Biochemist: The target is a DUF2007 domain-containing protein from Candidatus Anoxychlamydiales bacterium: MSEIVCIKIFIDKLKAEICKDYLSKEGIVSYLNSDDCGGLEPQMAIHGVKLMVNEEDSKRALALISDLETN

The starting antibody Fv, numbered sequentially along each chain, is: VH: EVQLVESGGGVVQPGGSLRLSCAASGFTLRDYWMHWVRQAPGKGLEWVSVIGLSGSTTYYADSVKGRFSISRDDSKNSLYLQMNSLRTEDTALYYCAKEGVEIDDGSEIPGDFLDVWGQGTTVTVSS VL: QSVLTQPPSASGTPGQRVTISCSGSSSNIGRFSVNWYQQLPGTAPKLLIYSNSNRPSGVPDRFSGSKSGTSASLAISGLQSEDEADYYCAAWDSSNLYVFGGGTKLTVL

Co-folded model of the target and the binder:
């Protein structure tokens, strides 16, 4: 089973969904993961949304996401 | 102290085999992609191979594909390069190198740069 | 076949500014970050610049990197005799290969 790795963390969930859709159009399966359930400190409770991909796609996915970050 | 130490180099005839080792200390090998890079005498750097975290994601330079095999043993904190069907053009100093990470919003994400290098082990292929 | 092109040599006098170019293609520098490595004579390479322009801890701010399109540049200001070394640019390529430039030998006159 291939490793799942985080390539970017988003504060804005909508931007994360846009990136996920872009990766899907490029043939890269990706996942959104948030571990913000139950956080007690307000600033620590905002953990962001992790964009995750299979390890074999990580270098290509990083390059594609880097293009979107400049916009 | 973060350190990489290569070993297993030597002199071998064309068609022979060698197994290189790279021992990591001061960090957990499991967390990083690992590379082999070589440098022929008086020449520039040539990338050889990389292995991902799972050990199943591997890539090779065209010049070594099918002859070299990269592997890792995270329980021994070590990286390996099995070199088969060696040729005179494989003569070089072989480095192992650790991929770095970047900090994004307080979290580590994969880098694409080699931040720690060993001192290398010499492989000489001659008849 | 994607090959990063660097001038084979560069030179300057102490205190001056020198730049080293690195030319690639849309499959490497055009898509991926450029990293720079310094290799002092008889030693292993050392990371000098990563992610186009970032300096690792311990690298003086007189070293700077930049990228435009499919080209990158390393600039060294306030040149010192200990900067005499070989310099390599590097990047991933969309073919899943990590590629180095041919290297630039910097001489401090």
């Amino acid at each position: 089973m291939s490793e799942i790795v985080c390539i970017k963390i988003f504060i804005d969930k909508l931007k994360a969904e846009i990136c996920k859709d872009y990766l899907s159009k490029e043939g890269i399966v990706s996942y959104l993961n948030s571990d913000d359930c139950g956080g007690l400190e307000p600033q620590m409770a905002i953990h962001g949304v992790k964009l995750m991909v299979n390890e074999e796609d990580s270098k290509r996915a990083l390059a594609l996401i880097s293009d979107l970050e400049t916009n | 102290e973060v350190q990489l130490v290569e070993s297993g180099g030597g002199v071998v005839q064309p068609g022979g085999s060698l197994r290189l080792s790279c021992a990591a200390s001061g960090f957990t090998l499991r967390d990083y992609w690992m590379h082999w890079v070589r440098q022929a005498p008086g020449k520039g750097l040539e990338w050889v191979s990389v292995i991902g975290l799972s050990g199943s994601t591997t890539y090779y330079a065209d010049s070594v594909k099918g002859r070299f095999s990269i592997s890792r043993d995270d329980s021994k904190n070590s990286l390996y390069l099995q070199m088969n069907s060696l040729r005179t053009e494989d003569t070089a100093l072989y480095y192992c190198a650790k991929e770095g990470v970047e900090i994004d919003d307080g979290s580590e994400i994969p880098g694409d740069f080699l931040d720690v290098w060993g001192q290398g082990t010499t492989v000489t292929v001659s008849s | 076949q994607s090959v990063l092109t660097q001038p084979p040599s560069a030179s300057g006098t102490p205190g001056q500014r020198v730049t080293i170019s690195c030319s690639g293609s849309s499959s490497n520098i055009g898509r991926f970050s450029v990293n720079w490595y310094q290799q002092l004579p008889g030693t292993a390479p050392k990371l000098l610049i990563y992610s186009n322009s970032n300096r690792p801890s311990g690298v003086p701010d007189r070293f700077s990197g930049s990228k435009s399109g499919t080209s990158a540049s390393l600039a060294i200001s306030g040149l010192q005799s200990e900067d005499e070394a070989d310099y390599y640019c590097a990047a991933w390529d969309s073919s899943n290969l990590y590629v180095f430039g041919g290297g630039t030998k910097l001489t401090v006159l």

Structural biologist: Every structure and binding outcome here is predicted from a modelled interface, not measured.

Biochemist: If heavy Thr57Ser and Asp104Leu go in, is the complex more or less stable?

Structural biologist: Less stable, by prediction. Heavy Thr57 lies against target Glu55 and Glu56, hydrogen-bonding to the former, and heavy Asp104 forms a salt bridge with target Lys8. Leucine cannot pair with that charge, but the variant has no reliable pose to show which change matters.

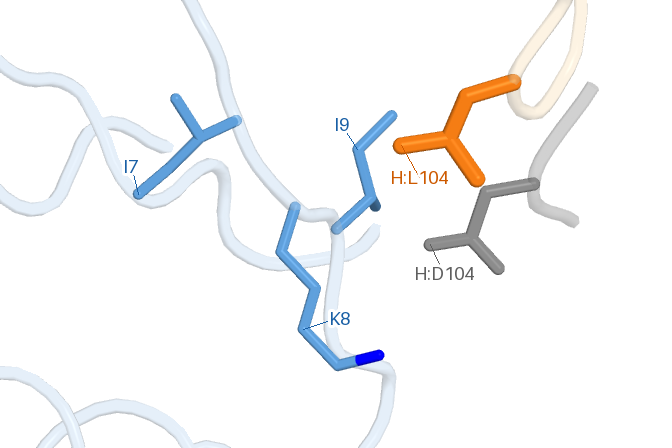
Heavy Asp104Leu near target Ile7, Lys8 and Ile9, with the old side chain gray, the new one orange and the target blue. Here and below, any dashes link polar atoms that lie close in one sampled model; the text counts only contacts that most of the models share.

Biochemist: Would heavy Gly52Asp with Ser54Thr improve on our template, the starting design?

Structural biologist: No, a predicted setback. Heavy Gly52 grazes target Glu55, to which heavy Ser54 hydrogen-bonds. An aspartate there may repel the glutamate, though the variant's placement is uncertain.

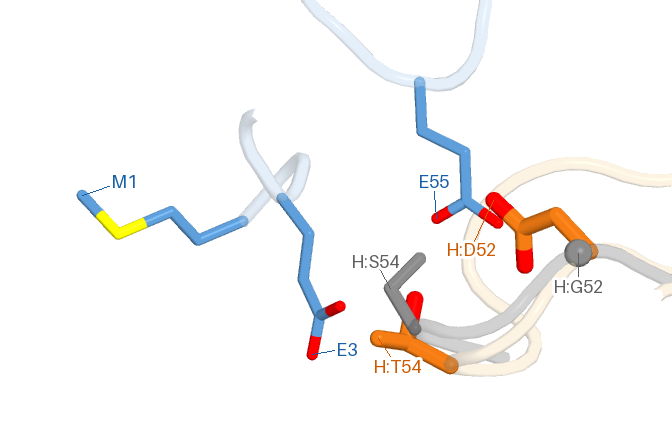
Heavy Gly52Asp and Ser54Thr near target Met1, Glu3 and Glu55.

Biochemist: Take heavy Trp33Arg with light Arg31Leu: better binder, worse or equivalent?

Structural biologist: Worse, as modelled. Heavy Trp33 rests on target Glu55 and Lys59, while light Arg31 only brushes target Ala63. Losing the broad ring is a plausible cost, but no dependable pose emerges.

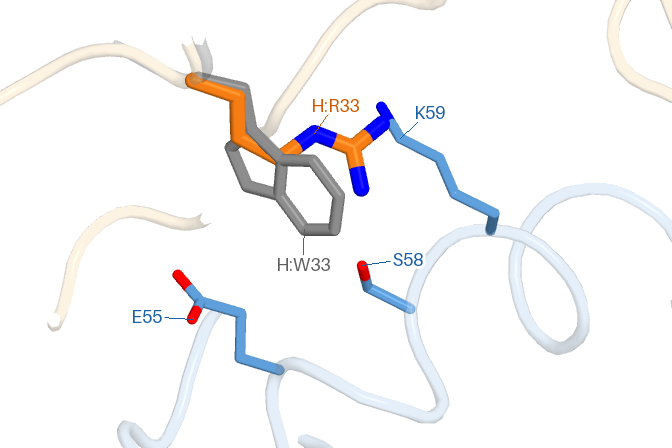
Heavy Trp33Arg, overlaid on the earlier pose, near target Glu55, Ser58 and Lys59.

Biochemist: What do heavy Ser54Asn and Asp105Met do to the complex's stability?

Structural biologist: They are predicted to raise it, and both enter the template. Heavy Asp105 hardly reaches target Ile11, whereas methionine packs against Ile9 and Ile11, a natural match for those hydrophobic side chains. Heavy Asn54 trades serine's hydrogen bonds to target Glu55 for one to Glu3, and heavy Ser56 picks up target Glu55. Either change could supply the gain.

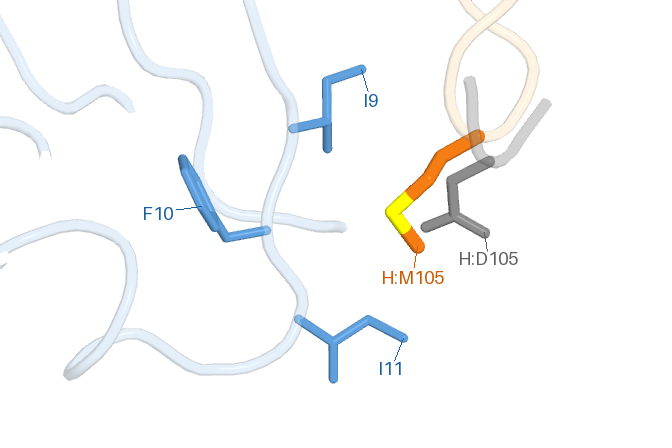
Heavy Asp105Met near target Ile9, Phe10 and Ile11.

Biochemist: Would heavy Ser107Val with light Arg31Pro be a step forward?

Structural biologist: Yes, a computed improvement, and both are kept. Heavy Ser107 skims target Ile9 and Lys50; valine settles against Cys6 and Ile9, extending the nonpolar contact. Light Pro31 removes a positive charge near target Arg60, which may ease repulsion. Meanwhile heavy Asn54 switches its hydrogen bonding from target Glu3 to Glu55, and heavy Ser56 loses its bond.

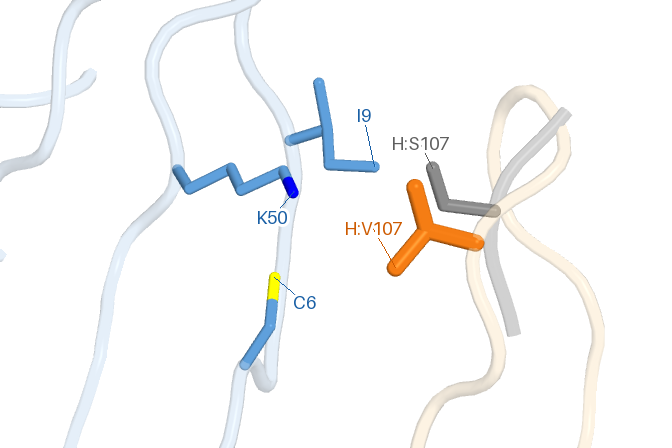
Heavy Ser107Val near target Cys6, Ile9 and Lys50.

Biochemist: How does a binder with heavy Tyr59Ser and Met105Tyr compare?

Structural biologist: It is predicted to be worse. Heavy Ser59 gives up a marginal contact with target Glu56, while heavy Tyr105 still covers target Ile9 and Ile11. The cost may lie around target Glu55, which loses heavy Asn54's backbone bond and heavy Thr57's packing, although heavy Ser56 bonds to it again.

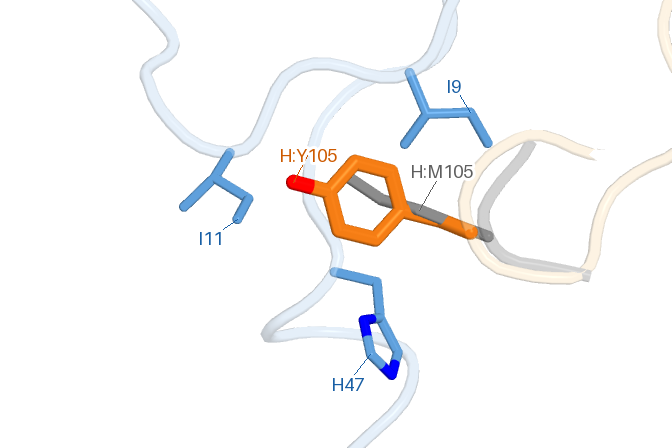
Heavy Met105Tyr near target Ile9, Ile11 and His47.

Biochemist: With heavy Leu53Arg and Asp104Tyr, is the complex more or less stable?

Structural biologist: Far less stable, the prediction says. Heavy Leu53 packs against target Glu3 and Glu55, and heavy Asp104 now hydrogen-bonds to the target's Ile9 backbone. Arginine might seem suited to two glutamates, but both replacements are bulkier and may not fit. The variant cannot be placed with confidence.

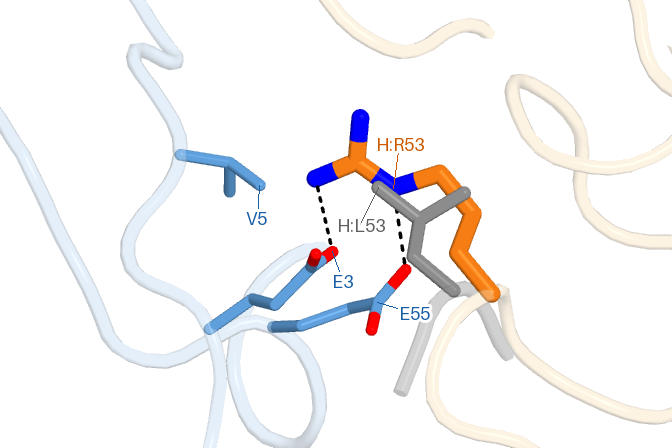
Heavy Leu53Arg near target Glu3, Val5 and Glu55.

Biochemist: Would heavy Asn54Ser with Asp104Leu improve on the template?

Structural biologist: No, a large predicted setback. Heavy Ser54 still touches target Glu3 and bonds to Glu55, but loses the backbone bond. Heavy Leu104 loses the bond to target Ile9 and scarcely reaches it. New packing between heavy Met105 and target Ile46 apparently cannot compensate.

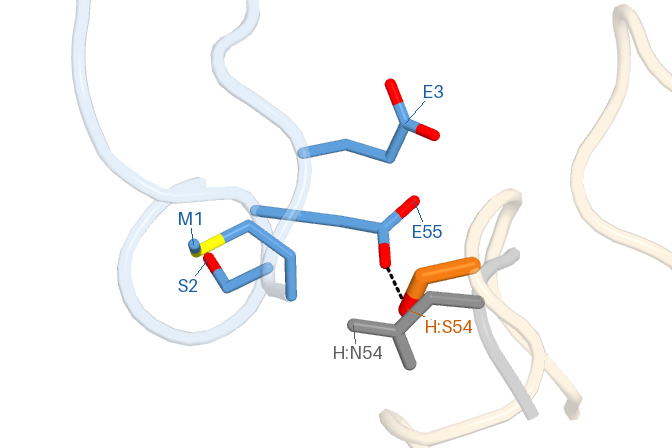
Heavy Asn54Ser near target Met1, Ser2, Glu3 and Glu55.

Biochemist: Heavy Thr57Gln with Ile109Leu: better, worse or equivalent?

Structural biologist: Far worse, as computed. Heavy Thr57 sits against target Glu55 and Glu56, and heavy Ile109 against target Cys6 and Ile7. Both changes remove branching next to the backbone, so shape may matter, but there is no trustworthy pose to confirm that.

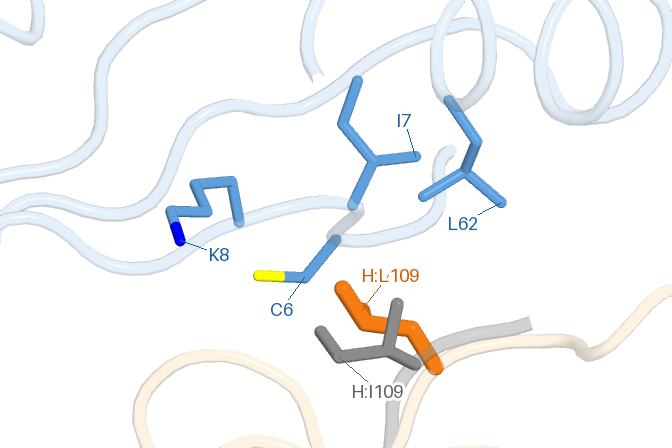
Heavy Ile109Leu, overlaid on the earlier pose, near target Cys6, Ile7, Lys8 and Leu62.

Biochemist: Do heavy Trp33Tyr and Asp104Tyr stabilize or destabilize the complex?

Structural biologist: They are expected to destabilize it greatly. Heavy Trp33 hydrogen-bonds to target Glu55 while packing against it and Lys59. Tyrosine may not manage both jobs, or replace heavy Asp104's bond to target Ile9. The new contacts are unresolved.

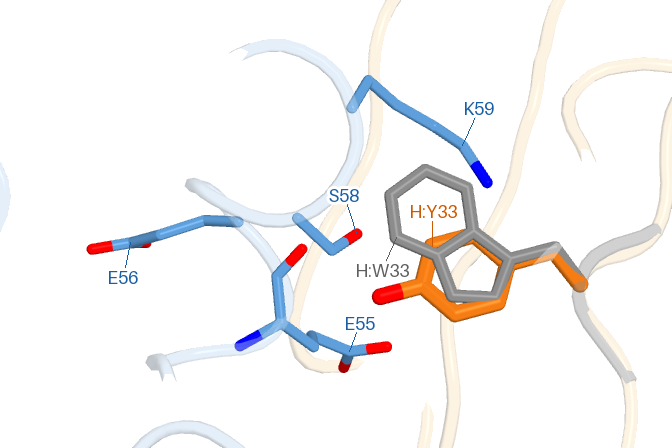
Heavy Trp33Tyr, overlaid on the earlier pose, near target Glu55, Glu56 and Lys59.

Biochemist: Is it worth swapping the template for heavy Asn54Val with Pro110Lys?

Structural biologist: No, the modelled setback is large. Heavy Val54 loses the hydrogen bonds to target Glu55. Heavy Lys110 exchanges proline's packing on target Val5 for a backbone bond to Cys6 and contact with Ser58, but brings a possibly repulsive charge near target Lys59. Heavy Thr57's packing and heavy Asp104's bond also disappear.

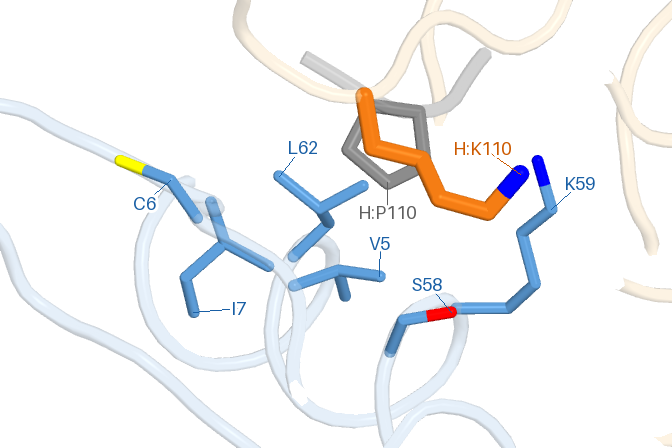
Heavy Pro110Lys near target Val5, Cys6, Ser58 and Lys59.

Biochemist: How do you rate heavy Gly111Phe with Asp112Glu?

Structural biologist: A much worse binder, by prediction. Heavy Gly111 bonds through its backbone to target Lys59, which heavy Asp112 only grazes. A phenyl ring could crowd that close approach, although the variant finds no convincing pose.

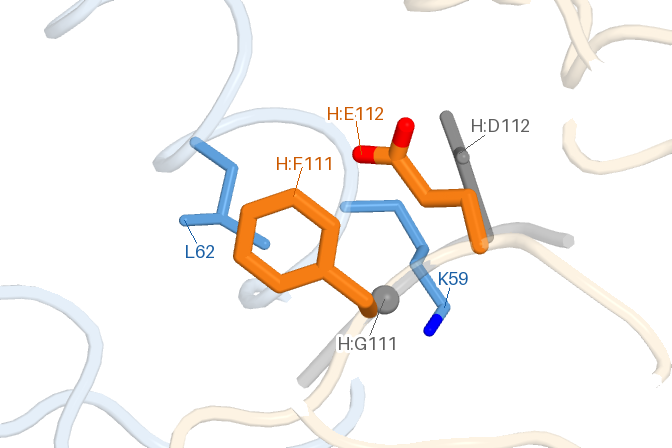
Heavy Gly111Phe and Asp112Glu near target Lys59 and Leu62.

Biochemist: If this round brings heavy Met105Asp and light Pro31Ser, which way does stability go?

Structural biologist: Down, in the model. Heavy Asp105 leaves target Ile9 and Ile11 for Ile46, consistent with a charge suiting that pair poorly, and heavy Asn54 loses its backbone bond to target Glu55. Light residue 31 stays at the fringe, by target Ala63.

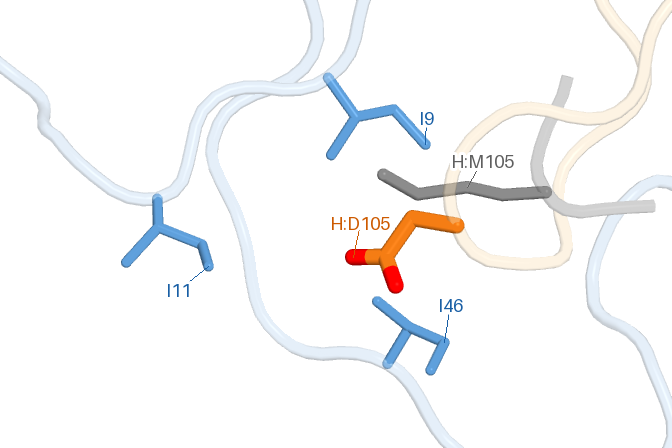
Heavy Met105Asp near target Ile9, Ile11 and Ile46.

Biochemist: Would heavy Trp33Ser with Gly52Arg improve our hit?

Structural biologist: No, a major predicted setback. Serine is probably too small to replace heavy Trp33's packing on target Glu55 and Lys59. Heavy Gly52 lies just within reach of target Glu55, and since variants with either charge there fall behind, space may be the limit. That remains a guess without a reliable pose.

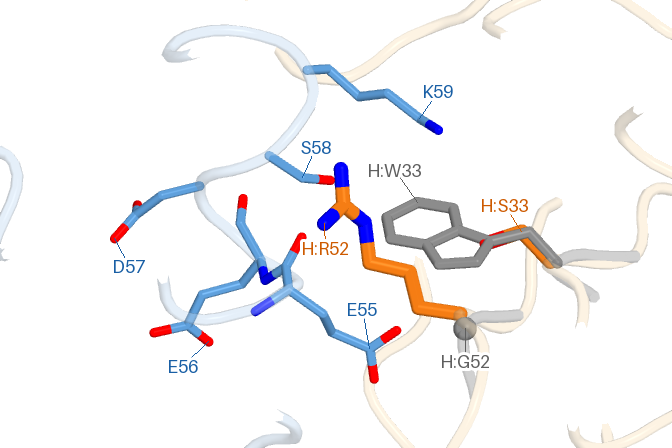
Heavy Gly52Arg and Trp33Ser, overlaid on the earlier pose, near target Glu55, Glu56 and Lys59.

Biochemist: Consider heavy Glu108Asp with light Phe32Leu: better, worse or equivalent?

Structural biologist: Far worse, as modelled. Light Phe32 spans target Lys59, Arg60 and Ala63, while the smaller leucine reaches only Ala63. Heavy residue 108 just brushes target Cys6 either way. Heavy Asn54 and Thr57 each lose a contact with target Glu55, so the damage may be spread out.

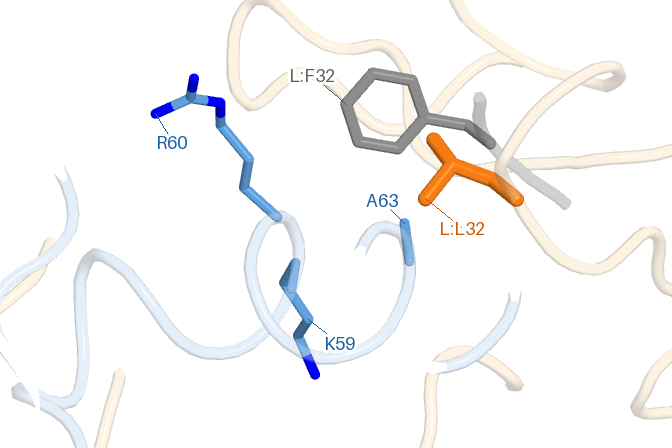
Light Phe32Leu near target Lys59, Arg60 and Ala63.

Biochemist: If light Phe32Leu comes with heavy Gly111Ala instead, is the complex more or less stable than with the template?

Structural biologist: Less stable, by prediction. Heavy Ala111 keeps the backbone bond to target Lys59, but light Leu32 again misses target Lys59 and Arg60, suggesting the ring matters. Heavy Leu53, Thr57 and Asp104 each lose a contact too. New ones, from heavy Pro110 to target Ile7 and light Pro31 to target Ser66, seem not to make up for it.

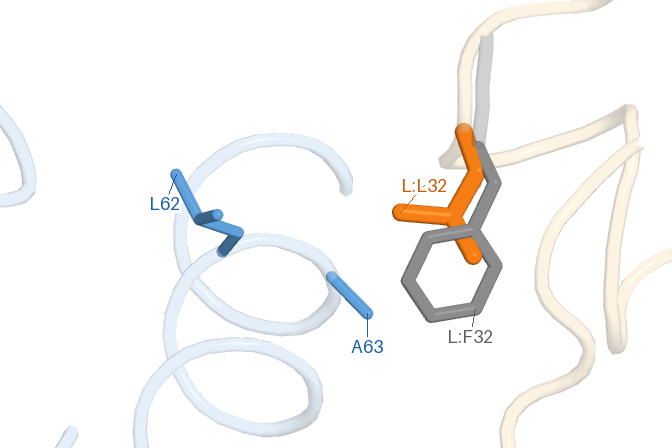
Light Phe32Leu, with the old binder overlaid on the new pose, near target Leu62 and Ala63.

Biochemist: Would heavy Gly55Glu with light Pro31Ser improve on the template?

Structural biologist: Yes, a predicted improvement, and both are kept. Heavy residue 55 makes no lasting contact with the target before or after, and light residue 31 still only grazes target Ala63. Elsewhere, heavy Thr57 gains a hydrogen bond to target Glu56, and heavy Asn54 stops packing against target Glu3. The contacts do not clearly explain the gain.

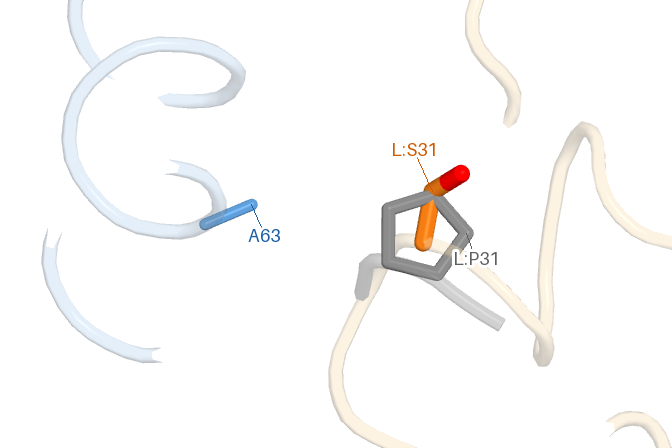
Light Pro31Ser near target Ala63.

Biochemist: Which design comes out best overall?

Structural biologist: That one, which differs from the start by heavy Ser54Asn, Gly55Glu, Asp105Met and Ser107Val, and light Arg31Ser. It is predicted to bind far better than the starting design, with moderate confidence in its interface. Its sequence is: VH: EVQLVESGGGVVQPGGSLRLSCAASGFTLRDYWMHWVRQAPGKGLEWVSVIGLNESTTYYADSVKGRFSISRDDSKNSLYLQMNSLRTEDTALYYCAKEGVEIDMGVEIPGDFLDVWGQGTTVTVSS VL: QSVLTQPPSASGTPGQRVTISCSGSSSNIGSFSVNWYQQLPGTAPKLLIYSNSNRPSGVPDRFSGSKSGTSASLAISGLQSEDEADYYCAAWDSSNLYVFGGGTKLTVL

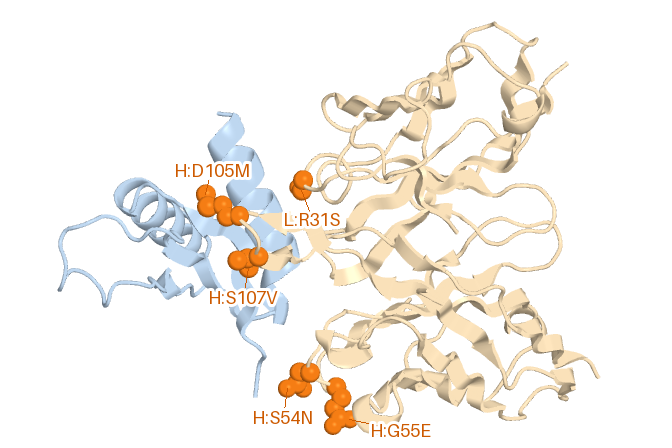
The whole final complex, with the target pale blue, the binder pale orange and the side chains that differ from the start as orange spheres.

Biochemist: So what does this target want from a binder?

Structural biologist: The changes come in pairs, so single-position preferences are inferences. Along target Val5 to Ile11, the predictions favor nonpolar side chains, namely heavy Met105, Val107, Ile109 and Pro110, with heavy Asp104 bonding to the target's backbone. Around target Glu55, they favor packing and hydrogen bonds from heavy Trp33, Leu53 and Thr57, with polar heavy Asn54 alongside. Target Lys59 is held by the aromatic rings of heavy Trp33 and light Phe32 and Trp92, a salt bridge from heavy Glu99 and the backbone of heavy Gly111.

The predictions argue against shrinking the rings at heavy 33 and light 32, enlarging the glycines at heavy 52 and 111, putting leucine or tyrosine at heavy 104, and placing aspartate at heavy 105. They also lean against positive charges beside target Lys59 and Arg60.